Engineer: The target is a DUF6876 domain-containing protein from Weeksellaceae.

Target sequence: MRITDGVKAVADEEKCYWFLDAIVSYQFEEKFKNQEFQVWKIQRIEETKFKLSATNGNKKILVTQDIEYSDFFFSEFTIWKEGGVLLLPSEH

Starting nanobody, numbered sequentially: QVQLVESGGGLVQAGDSLRLACAASGITYSVRVMGWFRQAPGKEREYIARILWSGGSTYYADSVKGRYTISRDNAKNTAYLQMNSLKPEDTANYYCAALVWIEEGGTHYYGDYWGQGTQVTVSS

Predicted complex (target, then binder):
């Protein structure tokens, strides 16, 4: 799984490599093996609590996961998976 | 270069426990994730558990949830799988895998590495 410079820069700044690690680890699950395009998000639901989610770009929810604690600064962060690459939407 | 070695497999009775270990060696890069897979004869390989190296977030397949516990020792680059309440249907070859963060030639990527497996046999 290749990571763009933009994704790496955000991961360095926000200390959110755990989000990248999670995305890549989910690719071993069967329901992700035929999903060449995926939209991954973390979204703040409370002060320190987030929801991690993935869709196939056609609003089909592939996974949701409650994140009990993160110090991520922003309210939302989105990464796309296209084939073997993680990229920012702005890098498409 | 990176090698994964599983240990702790064996023959046990139904209801017994086993602890598997997966030790990574030859590491030039950062291990990010370790996971466990299993394959019984005539069946497809099953993804059963993984742990994120940072923060320790875990995943378990429904077939093992509540019976298996994955853990890590970051200093030893080792993951452990505690298997309790073993059943004959847990009989399989157990493989560990690692996701490693690699930085070479200005490129950043995850590489995957696999162990050779350790056999677990649960008799009734």
């Amino acid at each position: 799984m290749r990571i763009t410079d933009g994704v790496k820069a955000v991961a360095d700044e926000e200390k959110c490599y755990w989000f990248l690690d999670a995305i890549v680890s989910y690719q071993f699950e069967e329901k992700f093996k035929n999903q060449e395009f995926q939209v991954w998000k973390i979204q703040r639901i409370e002060e320190t609590k987030f929801k991690l989610s993935a869709t196939n770009g056609n609003k089909k929810i592939l996974v949701t996961q409650d994140i009990e604690y993160s110090d991520f600064f922003f309210s939302e962060f989105t990464i796309w998976k296209e084939g073997g690459v993680l990229l920012l939407p702005s890098e498409h | 270069q990176v090698q994964l070695v599983e240990s702790g497999g064996g023959l046990v009775q139904a209801g017994d426990s086993l602890r598997l270990a997966c030790a990574a060696s030859g590491i030039t890069y950062s291990v990010r994730v370790m996971g466990w897979f299993r394959q019984a004869p005539g069946k497809e390989r099953e993804y059963i558990a993984r742990i994120l190296w940072s923060g320790g977030s875990t995943y378990y397949a429904d077939s093992v949830k509540g019976r298996y516990t994955i853990s890590r020792d970051n200093a030893k680059n080792t993951a452990y799988l505690q298997m309790n309440s073993l059943k004959p249907e847990d009989t399989a070859n157990y493989y560990c895998a690692a996701l490693v963060w690699i930085e070479e030639g200005g490129t950043h990527y995850y590489g995957d590495y696999w162990g050779q497996g350790t056999q677990v046999t649960v008799s009734s």

Analyst: Every structure and binding effect here is computed, and none is measured.

Engineer: The binder's CDR3 Tyr110 packs against target Met1, Ile3, Leu20, Asp21 and Val24, hydrogen bonding to Asp21 and Met1's backbone. Is Tyr110→Ile likely to gain or lose affinity?

Analyst: Likely to lose a great deal. No reliable binding pose emerges, so any explanation is tentative, but branched isoleucine may be unable to replace the broad ring.

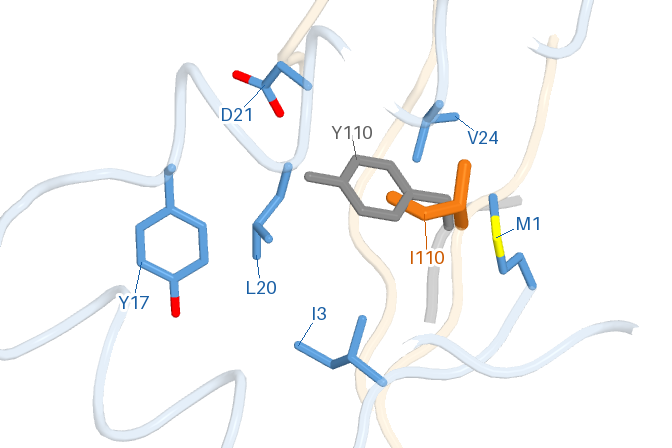
Tyr110→Ile near target Ile3, Leu20, Asp21 and Val24, with the old side chain gray, the new orange and target residues blue. The close-ups each come from a single predicted structure, whose polar contacts are dashed; the discussion ignores those that don't recur across predictions.

Engineer: CDR3 His108 pairs backbones with target Ile3 and rests against Lys8. Does His108→Tyr help or hurt?

Analyst: It is predicted to help, and becomes the running best. Tyrosine keeps the same contacts, so they don't explain the gain.

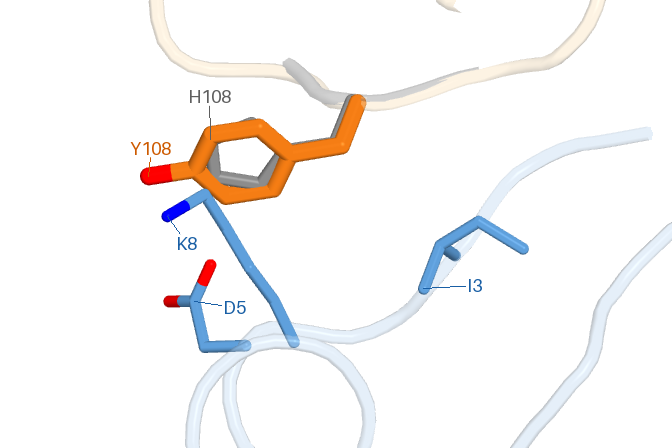
His108→Tyr beside target Ile3, Asp5 and Lys8.

Engineer: CDR1 Arg32 forms a salt bridge with target Asp21. How would you classify Arg32→His?

Analyst: Neutral in the prediction, so arginine stays. Histidine hydrogen bonds to Asp21 and packs against it and target Tyr17, perhaps compensating for the salt bridge.

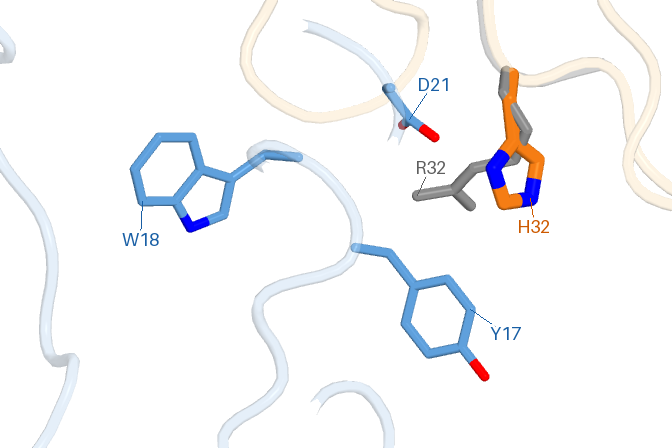
Arg32→His beside target Tyr17, Trp18 and Asp21.

Engineer: CDR1 Val33 touches target Asp21 and Ser25. Does Val33→Ser outperform the running best?

Analyst: No, they are predicted to perform alike, and valine stays. Serine gains a hydrogen bond to Ser25 while binder Arg50 loses its own, possibly an even trade.

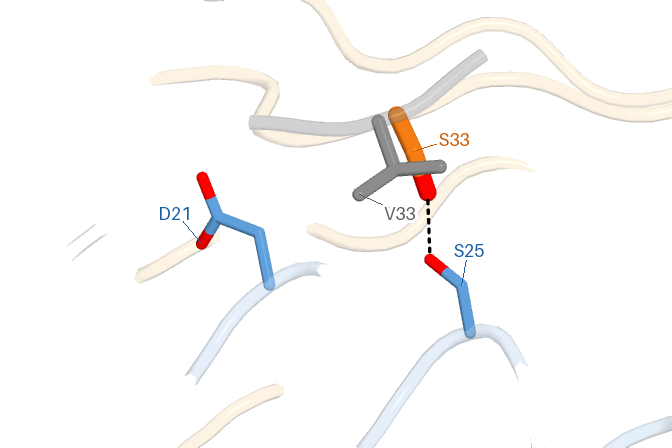
Val33→Ser beside target Asp21 and Ser25.

Engineer: Binder Tyr110 spans target Met1, Ile3, Leu20, Asp21 and Val24. Would Tyr110→Met gain or lose affinity?

Analyst: A large loss is expected. Methionine keeps the backbone bond to Met1 but packs only against Val24, suggesting that hydrophobicity alone cannot fill this site.

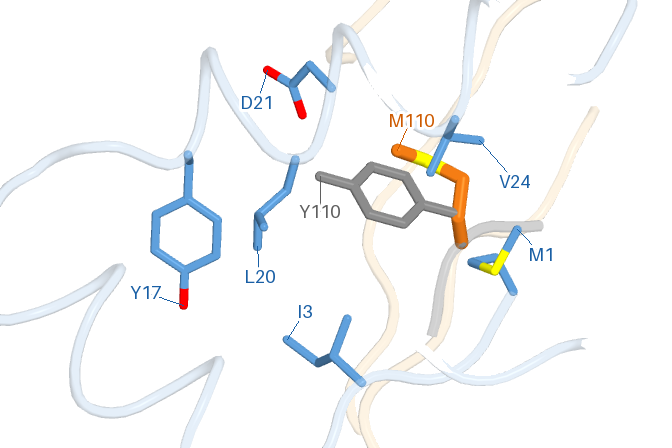
Tyr110→Met among target Met1, Ile3, Leu20, Asp21 and Val24.

Engineer: CDR3 Leu99 lies against target Val24, Ser25 and Phe28. How do you rate Leu99→Val?

Analyst: Predicted neutral, so leucine remains. Valine loses Ser25, and binder Arg50 and Leu52 lose contacts too. It still covers Val24 and Phe28, which may be enough.

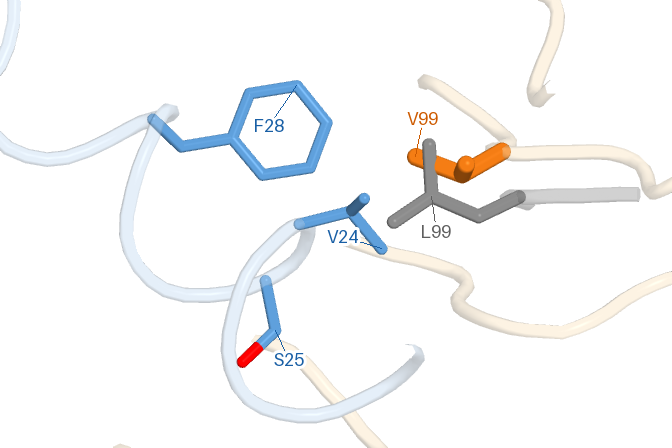
Leu99→Val beside target Val24, Ser25 and Phe28.

Engineer: Binder Tyr110 hydrogen bonds to target Asp21 amid nonpolar neighbors. Is Tyr110→Lys affinity-enhancing, affinity-reducing or neutral?

Analyst: Strongly affinity-reducing, by prediction. Lysine touches target Met1 and Val24 but forms no salt bridge with Asp21. A thin, charged chain probably suits this largely hydrophobic site poorly.

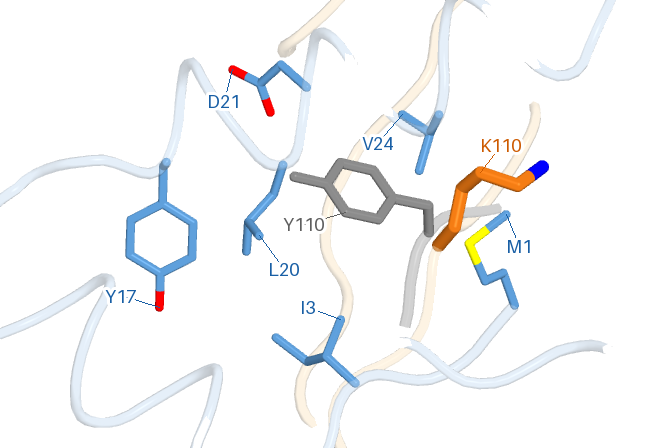
Tyr110→Lys among target Met1, Leu20, Asp21 and Val24.

Engineer: Tyr110→Phe removes the hydroxyl from that same binder residue, which bonds to target Asp21. Does it beat the running best?

Analyst: No, the predictions are about level, and tyrosine stays. Phenylalanine loses the Asp21 hydrogen bonds but still packs against target Met1, Ile3, Leu20 and Val24. The ring apparently matters more than the hydroxyl.

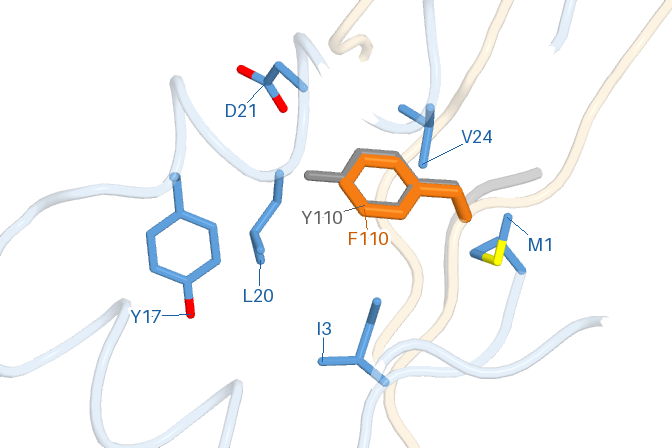
Tyr110→Phe among target Ile3, Leu20, Asp21 and Val24.

Engineer: CDR3 Tyr109 leans on target Arg2. Is Tyr109→Trp likely to gain or lose affinity?

Analyst: Likely neither, so it isn't kept. Tryptophan only grazes target Met1, Arg2 and Ile3, suggesting that close packing here contributes little.

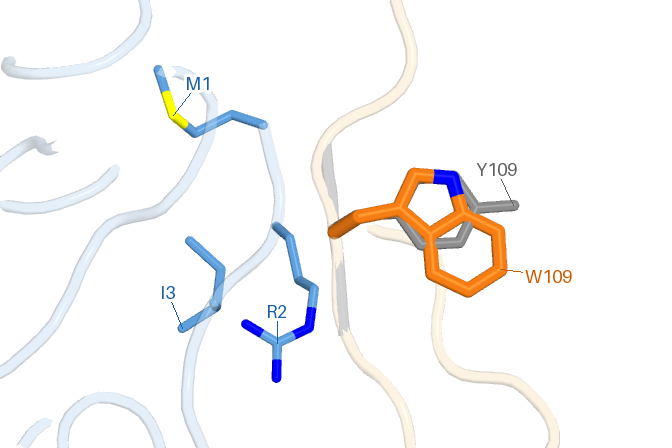
Tyr109→Trp beside target Met1, Arg2 and Ile3.

Engineer: Binder Tyr108 pairs with target Ile3's backbone and packs against Lys8. Does Tyr108→Gly help or hurt?

Analyst: It is predicted to hurt. Both contacts fade, although binder Glu103 gains a salt bridge with Lys8. Glycine offers no side chain to pack, and its flexibility may loosen the backbone pairing.

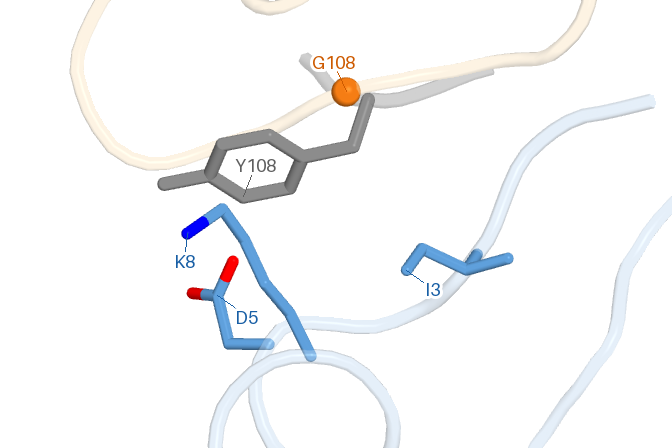
Tyr108→Gly beside target Ile3, Asp5 and Lys8.

Engineer: CDR2 Leu52 sits against Asp21 and Ala22 on a target helix. How would you classify Leu52→Lys?

Analyst: Sharply affinity-reducing in the model. Lysine merely brushes target Ala22 and Ser25, while binder Arg50 and Tyr59 lose contacts. Placing a charge here may unsettle the surrounding interface.

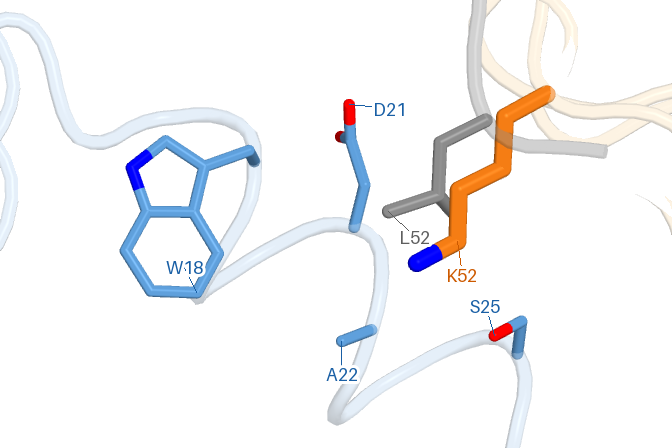
Leu52→Lys near target Asp21, Ala22 and Ser25.

Engineer: Binder Tyr108 contacts target Ile3 and Lys8. Does Tyr108→Arg outperform the running best?

Analyst: No, it is predicted to underperform badly. Arginine keeps the backbone bond and forms a salt bridge with target Asp5, but brings its positive charge close to Lys8. Repulsion and the missing ring may outweigh that bridge.

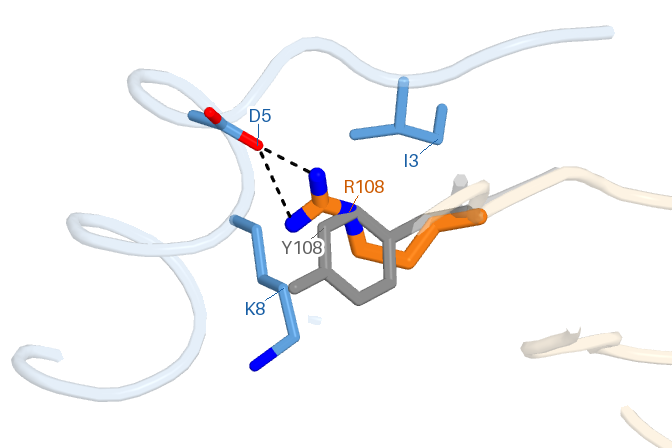
Tyr108→Arg beside target Ile3, Asp5 and Lys8.

Engineer: Binder Tyr110 reaches from the target's Met1 and Ile3 strand to the helix carrying Leu20 and Val24. Would Tyr110→Gly gain or lose affinity?

Analyst: It is likely to lose heavily. The model finds no dependable pose, though the result fits a need for an aromatic ring here.

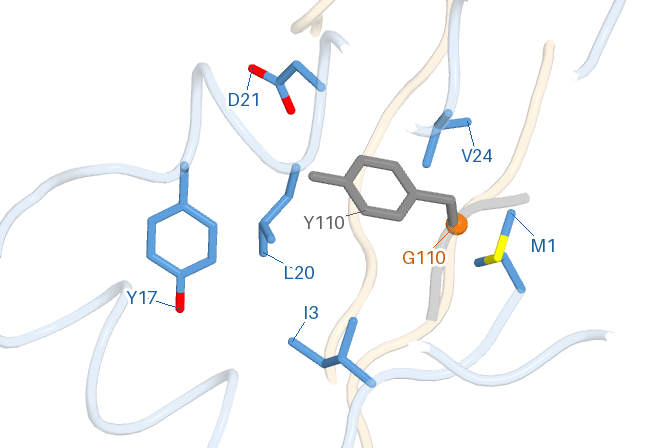
Tyr110→Gly near target Met1, Ile3, Leu20 and Val24.

Engineer: CDR3 Trp101 packs against target Ile3, Lys8 and Tyr17. How do you rate Trp101→Tyr?

Analyst: It helps in the prediction and joins Tyr108 in the running best. Tyrosine keeps Ile3 and Tyr17 but releases Lys8, which forms a salt bridge with binder Glu103. Binder Tyr108 adds packing against target Ile3 and Asp5, while binder Tyr110 loses Ile3. The smaller ring may let its neighbors settle better.

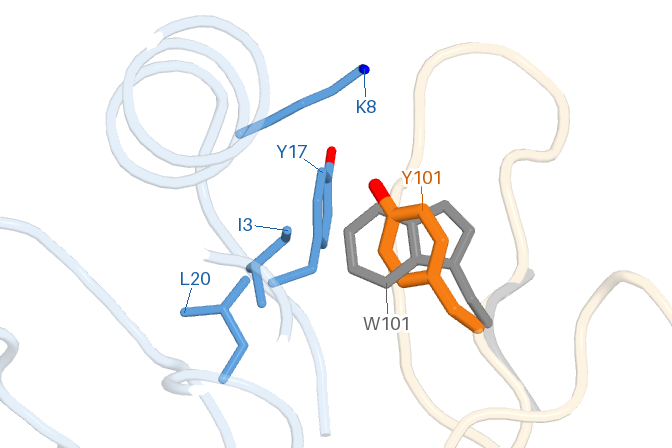
Trp101→Tyr beside target Ile3, Lys8 and Tyr17.

Engineer: Binder Leu52 started out against target Asp21 and Ala22. Which class does Leu52→Gln fall into?

Analyst: Affinity-reducing, as modelled. Glutamine hydrogen bonds to target Trp18's backbone, while binder Tyr47 loses its bond to target Ser25. Together with lysine, this suggests a nonpolar preference, though leucine's own contacts vanish in some neutral designs.

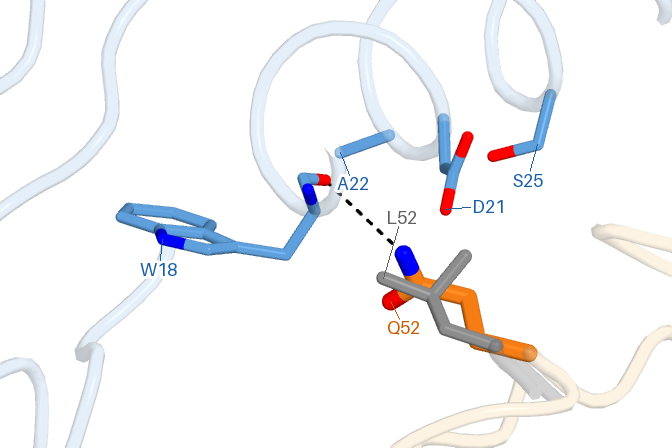
Leu52→Gln near target Trp18, Asp21 and Ala22.

Engineer: CDR3 Asp112 only skims target Phe28. Does Asp112→Glu outperform the running best?

Analyst: Yes, it is predicted to, and it is carried forward. Glutamate also hardly reaches Phe28. Binder Glu44 no longer sits near the like-charged target Glu30, which might help, but binder Val33 and Tyr47 each lose a contact. The cause remains unclear.

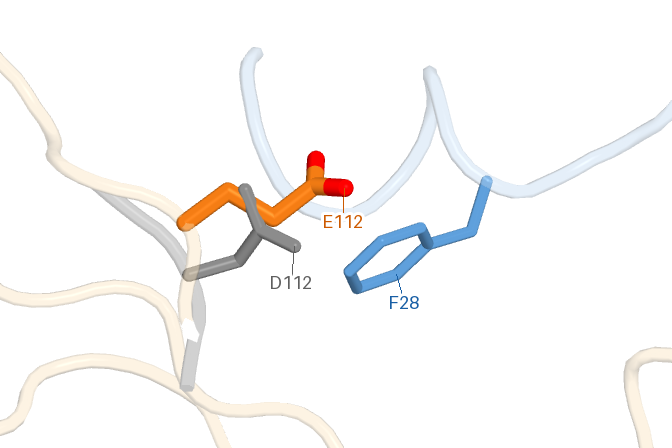
Asp112→Glu near target Phe28.

Engineer: CDR3 Glu103 forms a salt bridge with target Lys8. Is Glu103→Val likely to gain or lose affinity?

Analyst: Affinity probably holds, so glutamate stays. Valine makes no lasting target contact, while binder Thr107 picks up target Arg2. The bridge seems dispensable, making it a doubtful explanation for the Trp101→Tyr gain.

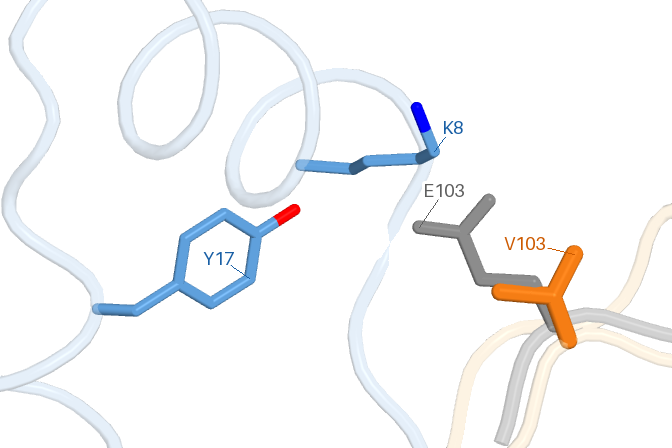
Glu103→Val near target Lys8 and Tyr17.

Engineer: Which design is best overall?

Analyst: His108→Tyr + Trp101→Tyr + Asp112→Glu, which is predicted to bind far better than the start, with a confidently modelled interface.

Final sequence: QVQLVESGGGLVQAGDSLRLACAASGITYSVRVMGWFRQAPGKEREYIARILWSGGSTYYADSVKGRYTISRDNAKNTAYLQMNSLKPEDTANYYCAALVYIEEGGTYYYGEYWGQGTQVTVSS

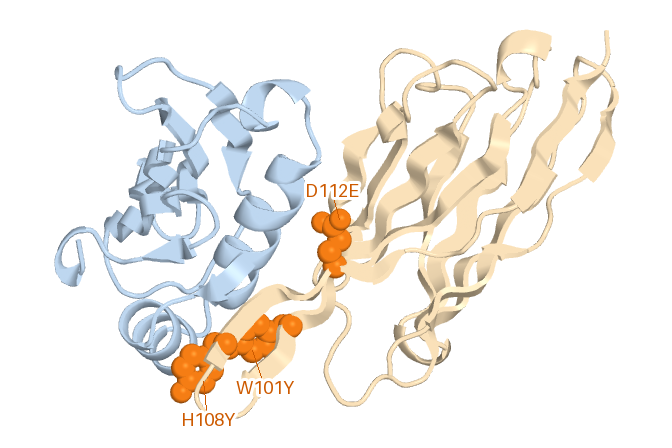
The final complex, with the target pale blue, the binder pale orange and the side chains from His108→Tyr + Trp101→Tyr + Asp112→Glu as orange spheres.

Engineer: What does this target want from a binder?

Analyst: The predictions favor aromatic CDR3 side chains where the target's first strand meets its helices. Binder position 110 needs a ring, tyrosine or phenylalanine, against target Leu20 and Val24, with its backbone paired to Met1. Tyrosine is favored at binder 108, paired with target Ile3 and covering Lys8, and at binder 101, against target Ile3 and Tyr17.

Binder Phe37, Tyr47 and Leu99 cover target Phe28, with valine also tolerated at 99. Leucine at binder 52 and glutamate at 112 are preferred for less certain reasons, while 32, 33, 103 and 109 tolerate the substitutions tried.

The predictions argue against nonaromatic residues at binder 110, glycine or arginine at 108, and lysine or glutamine at 52. A new salt bridge or hydrogen bond is no guarantee of better predicted binding, especially when it replaces a well-packed ring.